Biochemist: The target is a VOC family protein from Nonomuraea, possibly just one domain of it, and the binder is a 64-residue minibinder.

Target sequence: MLKPMALEWEQIIVDSADPVALGRWWAEALGWVVVDESEEIIEIRPEPDRMPGLLFVPVAEGKTSKNRLHPDFRPDDQEAEVARLLSLGARRVDTVQDEQHWVTLLDPEGNEFCVLGERKS

Starting binder: NRARRRRRIRRVRRLIIILLHLIQRRYEEAGGGNFTAAERATFRRLFRVVRELLRKLAELLAQQ

Backbone model:
């Protein structure tokens, strides 16, 4: 058996105008836990020691272009999760009439993410 | 317990290192010079967090 010398995905840093507020939003959106918080930063994870995490930090600049990376999430029930996320303050990016298997949303600071399709049996 | 304290120490150390590297990179990106007021305020916010984390680390280490 080979012993891989590979990268582990420790965390993604999210630049934010209001890191604590945005991080709490994402914790609620994902059902993740807050593992560290100060007045100006917050880190969330699926479970206290589980990778990857999201670390929200302050930034001076506003968002001027689309994200070059955005996360994709696979739900148990796409329609229900989209409705829930919209009620939490996410925004829908487009109203394409095509039968796409995913929905693109914006978080409260305009970062793109997708809710993928999931079939229920 | 002792394992939980060790995990917290590692997490705080990691955050300090990450934030110091972030501060360094942003300083370099700005050319090391004429910062805007918003940039200066953001640096102050980041340095405050590092100071708080250092204080927390010292407390955790003192408790073994």
């Amino acid at each position: 058996m080979l012993k891989p010398m590979a990268l582990e995905w420790e965390q993604i840093i999210v630049d934010s105008a209001d890191p604590v507020a945005l991080g709490r939003w994402w914790a609620e959106a994902l059902g993740w836990v807050v593992v560290d918080e100060s007045e100006e930063i917050i880190e969330i994870r699926p479970e206290p020691d589980r990778m990857p995490g999201l670390l929200f930090v302050p930034v001076a600049e506003g968002k001027t272009s689309k994200n070059r990376l955005h996360p994709d999430f696979r739900p148990d029930d796409q329609e229900a999760e989209v409705a829930r996320l919209l009620s939490l303050g996410a925004r829908r990016v487009d109203t394409v009439q095509d039968e796409q298997h995913w929905v693109t949303l914006l978080d409260p600071e305009g970062n793109e993410f997708c809710v993928l399709g999931e079939r229920k049996s | 317990n002792r394992a939980r304290r060790r995990r917290r120490i590692r997490r705080v150390r990691r955050l300090i290192i990450i934030l110091l590297h972030l501060i360094q990179r942003r300083y370099e990106e700005a050319g090391g010079g004429n910062f805007t007021a918003a940039e200066r305020a953001t640096f102050r916010r980041l340095f405050r967090v590092v100071r708080e984390l250092l204080r927390k680390l010292a407390e955790l280490l003192a408790q073994q």

What is the site like?

Structural biologist: It is a patch of strands and loops. The target's hydrophobic I41, L55, V57, P58 and V59 lie among many acidic residues, including D15, D36, E40 and D49, and the binder meets them with two helices. Every structure and outcome here comes from computation, not from a binding measurement.

Biochemist: With the starting binder as the baseline, what do L15I and A38R do?

Structural biologist: L15, in helix 1, rests on target D36 and L55, while A38, in helix 2, grazes target A60. The pair is predicted to be harmless, and the baseline stays. I15 loses L55 and R38 settles against A60, so a small loss and gain may cancel.

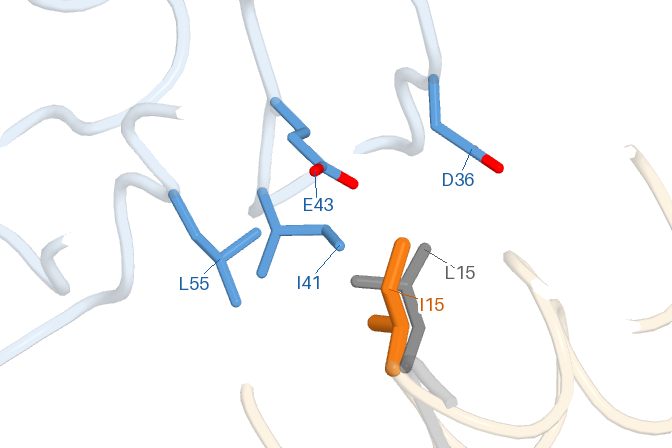
L15I beside target D36, I41, E43 and L55, with the old side chain gray, the new one orange and target residues blue. In every panel, a dashed line is a polar contact in that particular model; the text follows the consensus of the predictions, so the two can differ.

Biochemist: What about E52R?

Structural biologist: E52, in helix 2, sits near the like charge of target E39. Reversing it leaves predicted binding about the same, so it isn't kept. R52 forms a salt bridge with target D36 and touches S38, but binder R7 loses its bridge to target D49, perhaps offsetting the gain.

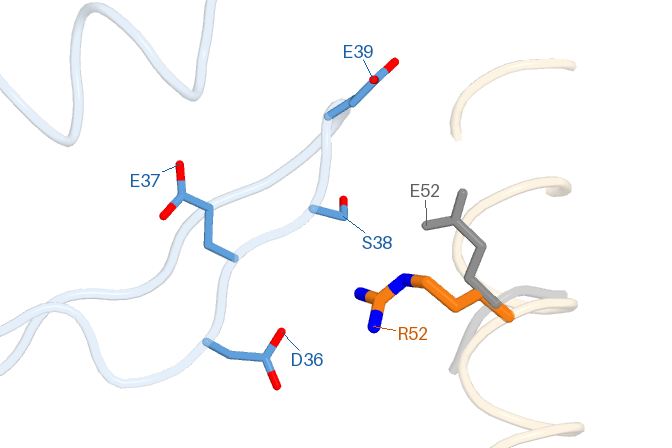
E52R with target D36, S38 and E39.

Biochemist: And E39Q together with E52R?

Structural biologist: The binder's own E39, also in helix 2, lies near target E61, so both mutated glutamates face acids. This design is a better predicted binder and becomes the baseline. Q39 only brushes target E61, R52 lies against target E39, and binder T42 gains a hydrogen bond to E61. Relieving both repulsions probably helps, though Q39 is never seen without R52.

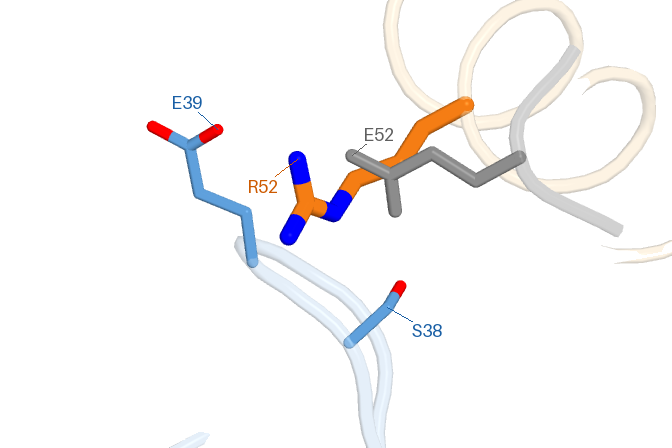
E52R next to target S38 and E39.

Biochemist: What happens with R52K?

Structural biologist: R52 leans on target E39. Lysine is predicted to be harmless, and arginine stays. K52 hardly reaches that glutamate, which suggests the close contact matters little.

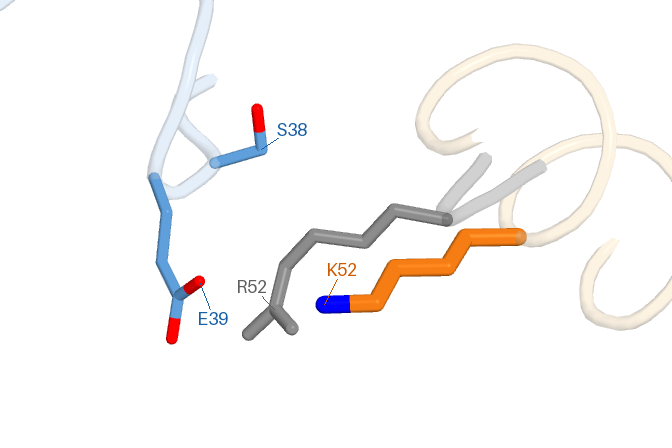
R52K near target S38 and E39.

Biochemist: How does V49A fare?

Structural biologist: V49, in helix 2, contacts target E40, I41 and P58. The mutation is predicted to stabilize the complex and joins the baseline. A49 still touches E40 and I41, while binder R26 regains a hydrogen bond to the backbone of target P58, and binder Q39 forms one to target E61. The smaller side chain may let the helices seat better.

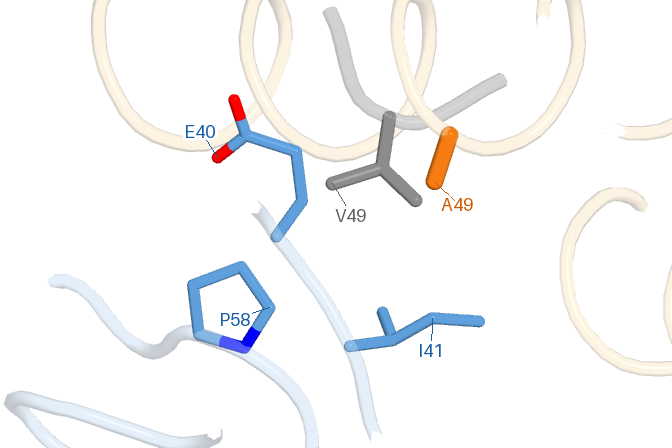
V49A with target E40, I41 and P58.

Biochemist: What about R26K?

Structural biologist: R26, in helix 1, bridges to target D15, hydrogen-bonds to the P58 backbone and lies against V59. Lysine is predicted to be very harmful and is dropped. K26 keeps only the salt bridge. Charge alone seems insufficient, since arginine's broad guanidinium group can serve several partners at once.

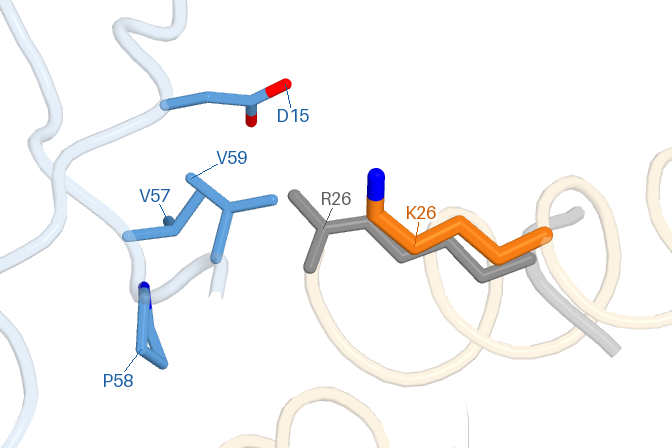
R26K among target D15, V57, P58 and V59.

Biochemist: And R7Y with R45M?

Structural biologist: Binder R7, in helix 1, pairs with target D49. Binder R45, in helix 2, pairs with target E40 and touches P58. The design is a much poorer predicted binder, so both arginines stay. Y7 hydrogen-bonds to D49, and M45 lies along target P58, V59 and A60. These probably cannot replace the lost salt bridges, though I can't divide the blame.

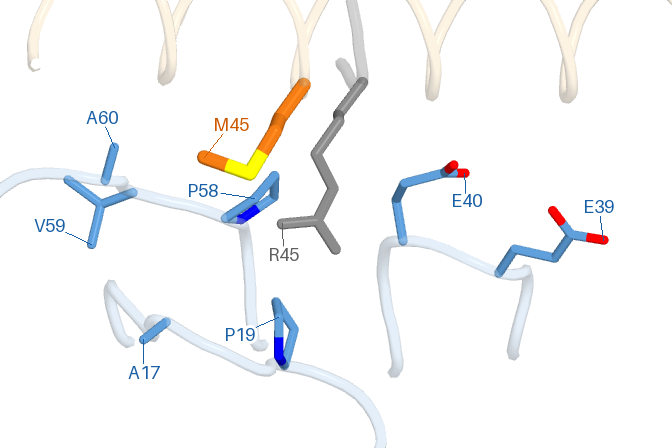
R45M with target E40, P58, V59 and A60.

Biochemist: What do L22E and L46F do?

Structural biologist: L22, in helix 1, covers target V57, and L46, in helix 2, covers P58. The pair is predicted to destabilize the complex and is set aside. The binder shifts, with both new residues on P58 and F46 also on target E40. A charge on this hydrophobic patch, the bulkier ring, or both could be responsible.

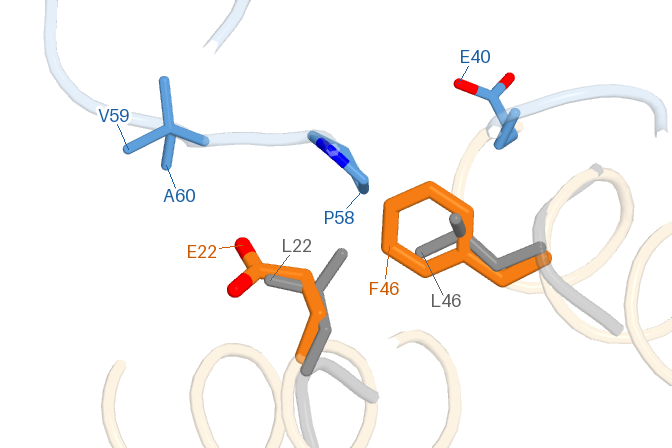
L46F and L22E near target E40, P58, V59 and A60, with the old binder laid onto the new pose.

Biochemist: How about H21Q and T42V?

Structural biologist: H21, in helix 1, has no lasting target contact. T42, in helix 2, touches target P58 and V59 and hydrogen-bonds to the A60 backbone. Together they are predicted to be harmless, and the baseline stands. Q21 stays clear, and the similarly shaped V42 touches all three residues, so the hydroxyl looks dispensable.

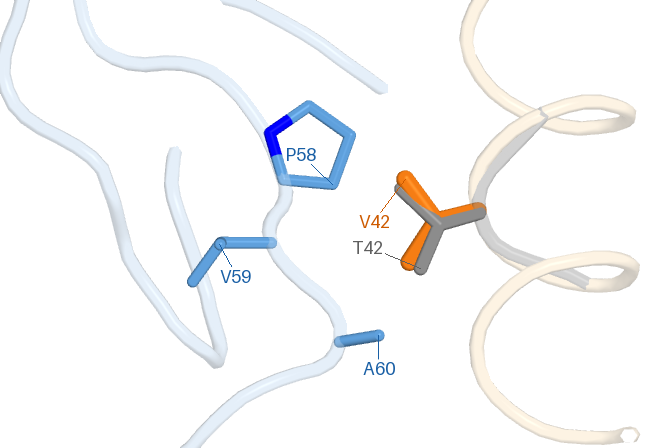
T42V against target P58, V59 and A60.

Biochemist: What does R26I do?

Structural biologist: It replaces the arginine that engages target D15, P58 and V59. The result is a poorer predicted binder, and R26 stays. I26 makes no consistent contact, presumably being too short and unable to form the polar bonds. The contacts don't explain why it costs less than lysine.

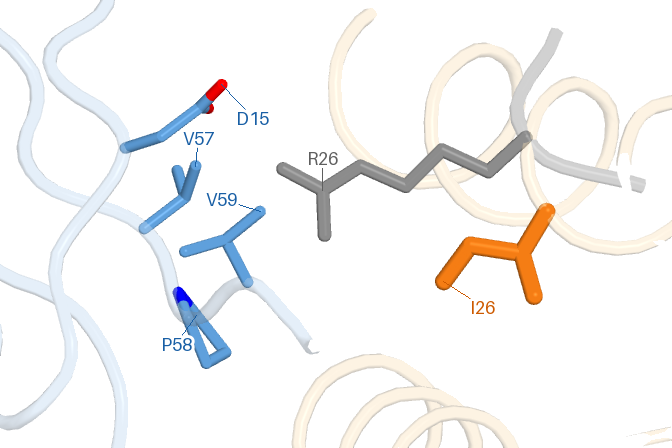
R26I near target D15, V57, P58 and V59.

Biochemist: And L19Y with A49Y?

Structural biologist: L19, in helix 1, skims target I41 and V57, and A49 sits on E40 and I41. The pair is predicted to be severely harmful and is discarded. No reliable binding arrangement emerges, so there are no new contacts to describe. Two large rings may crowd I41, which would fit alanine's advantage over valine at 49.

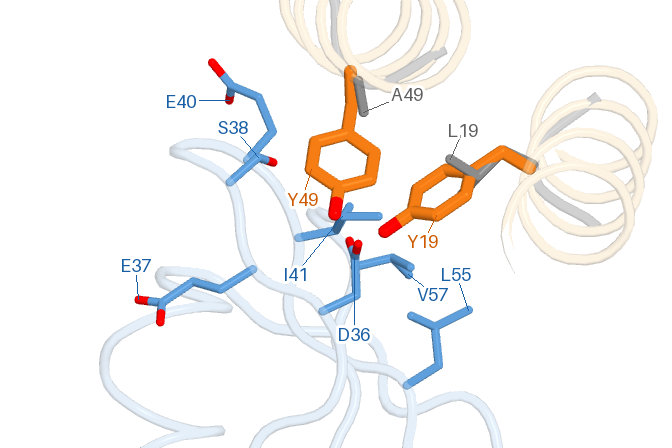
A49Y and L19Y near target E40, I41 and V57, with the variant laid onto the earlier design's pose.

Biochemist: What about R14Y and R52K?

Structural biologist: R14, in helix 1, bridges to target E10 and E43 and hydrogen-bonds to Q11, despite the target's R45 nearby. Binder R52 touches target S38. This design is predicted to destabilize the complex greatly and isn't kept. Y14 merely rests on E10, while K52 pairs with target E39. Since R52K was neutral on an earlier baseline, losing R14's polar network is the likelier cause.

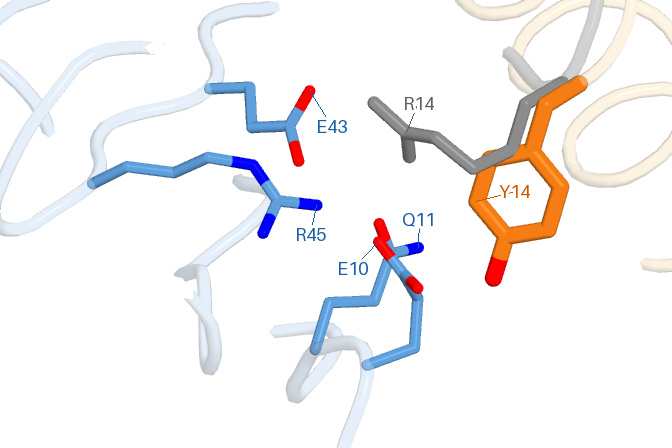
R14Y among target E10, Q11, E43 and R45.

Biochemist: How do R7H and L15F fare?

Structural biologist: R7 pairs with target D49, and L15 rests on D36 and L55. They give a far poorer predicted binder, so the baseline holds. H7 scarcely reaches D49. F15 adds target I41 and E43 to its contacts, but binder A49 comes off I41. The lost bridge or crowding by the ring could each explain it.

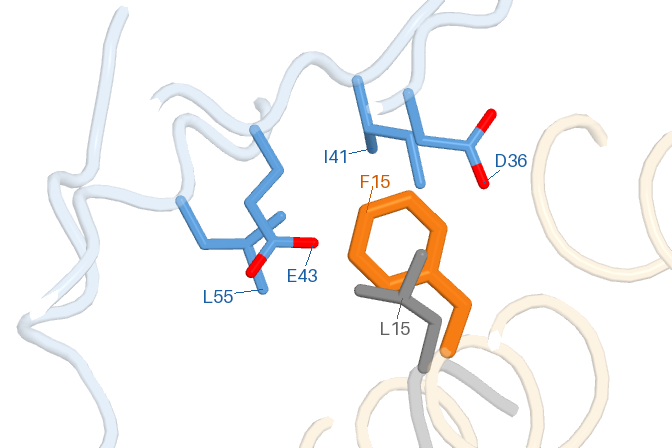
L15F with target D36, I41, E43 and L55.

Biochemist: And R8Q with I18T?

Structural biologist: Both are in helix 1, where R8 has no regular target partner and I18 grazes target Q11, I13 and L55. The pair is predicted to be helpful and becomes the baseline. Their own contacts hardly change, though binder R11 gains a hydrogen bond to the backbone of target P48. That doesn't clearly explain the gain, and neither mutation can take the credit alone.

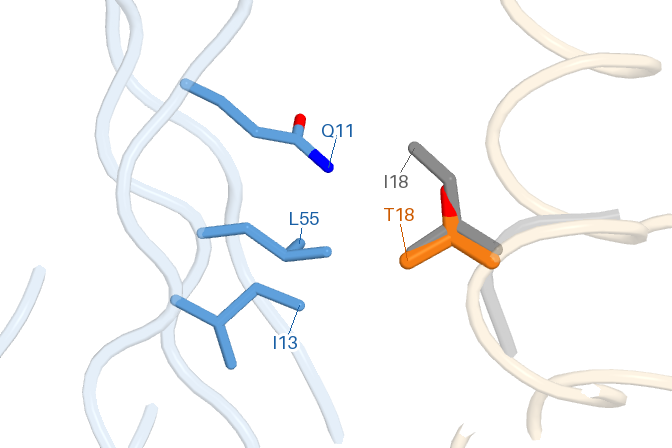
I18T near target Q11, I13 and L55.

Biochemist: What about I17P and F35A?

Structural biologist: Neither I17, in helix 1, nor F35, in the connecting loop, holds a target contact. The mutations are predicted to be harmless but aren't carried forward. Both new residues stay off the interface too. Proline usually disrupts helices, so this is no assurance that the binder would fold well.

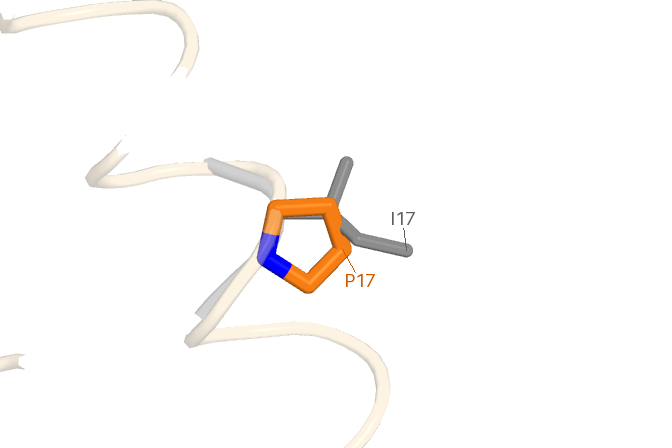
I17P, with no target residue close enough to be drawn.

Biochemist: What happens with R6Q and R26K?

Structural biologist: R6, in helix 1, makes no stable contact, while R26 holds target D15, P58 and V59. The combination is predicted to be harmful and is dropped. Q6 stays free, and K26 only brushes P58 and V59, with no bridge to D15. Given the other mutations at 26, lysine is the probable cause.

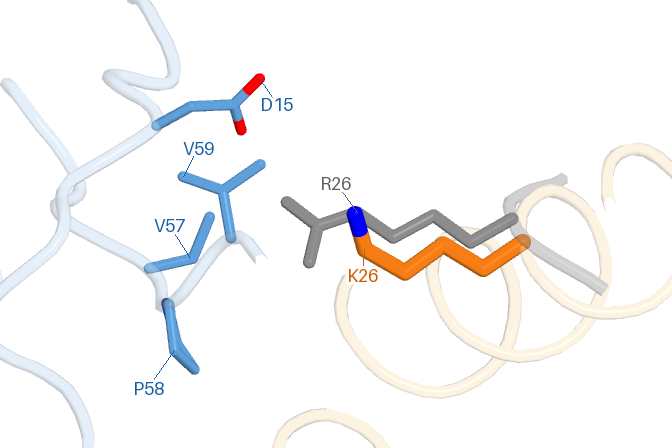
R26K beside target D15, V57, P58 and V59.

Biochemist: And T42N with R45Y?

Structural biologist: T42 lies on target P58 and V59, and binder R45 touches P58 and pairs with target E40. The design is a much poorer predicted binder and isn't adopted. N42 hydrogen-bonds to the P58 backbone and touches V59 and A60, while Y45 keeps touching E40 and P58 but has no salt bridge. That loss echoes R45M, although neither mutation appears alone.

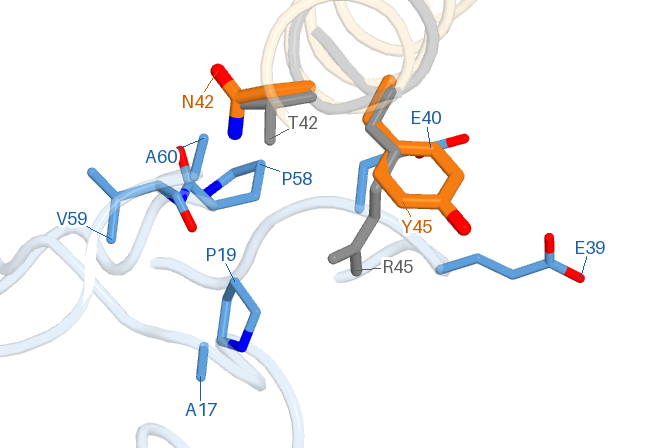
R45Y and T42N with target E40, P58, V59 and A60.

Biochemist: How about A38M and R48H?

Structural biologist: A38 grazes target A60, and R48, in helix 2, bridges to target E40. The pair is predicted to destabilize the complex, so the baseline remains. M38 rests on A60, while H48 barely reaches target E39 and E40. A large residue at 38 was tolerated earlier, so I suspect the missing bridge.

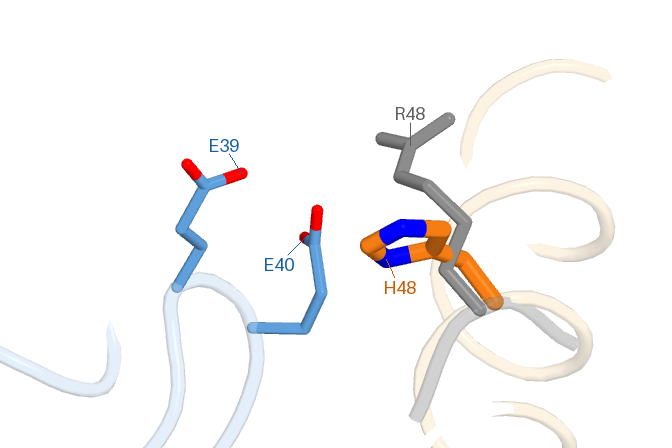
R48H near target E39 and E40.

Biochemist: Which design is best overall?

Structural biologist: The one carrying R8Q, I18T, E39Q, V49A and E52R. It is a far better predicted binder than the start, with a confidently modelled interface.

Final binder: NRARRRRQIRRVRRLIITLLHLIQRRYEEAGGGNFTAAQRATFRRLFRAVRRLLRKLAELLAQQ

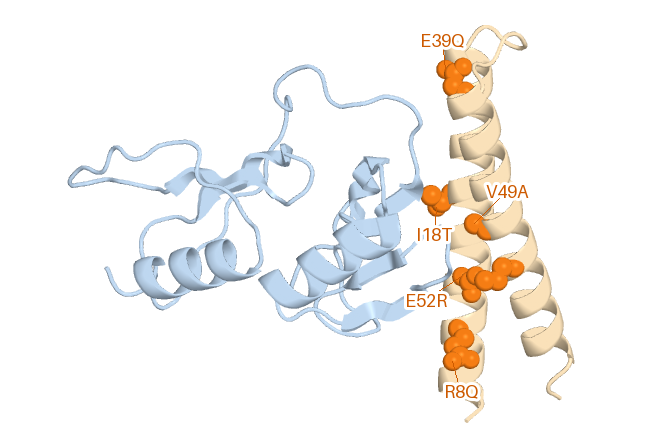
The whole final complex, with the target pale blue, the binder pale orange and side chains that differ from the start as orange spheres.

Biochemist: So what does this target want from a binder?

Structural biologist: The predictions favor arginines facing its acids. The clearest case is binder R26, which engages target D15, the P58 backbone and V59, and which neither lysine nor isoleucine replaces. Paired mutations also support keeping binder R14 at target E10 and E43, R45 and R48 at target E40, and R7 at target D49. Binder R11 and K56 add bridges to target D49 and D36, but are never varied.

Between these, the predictions favor modest hydrophobic side chains: binder L15, L19, L22 and L46 over target L55, I41, V57 and P58, a small alanine at 49, and threonine or valine at 42. They prefer glutamine at binder position 39 combined with a positive residue at 52. They disfavor glutamates facing the target's acids, giving up the key salt bridges for more surface contact and, on the evidence of paired mutations only, aromatic rings in the middle of the interface.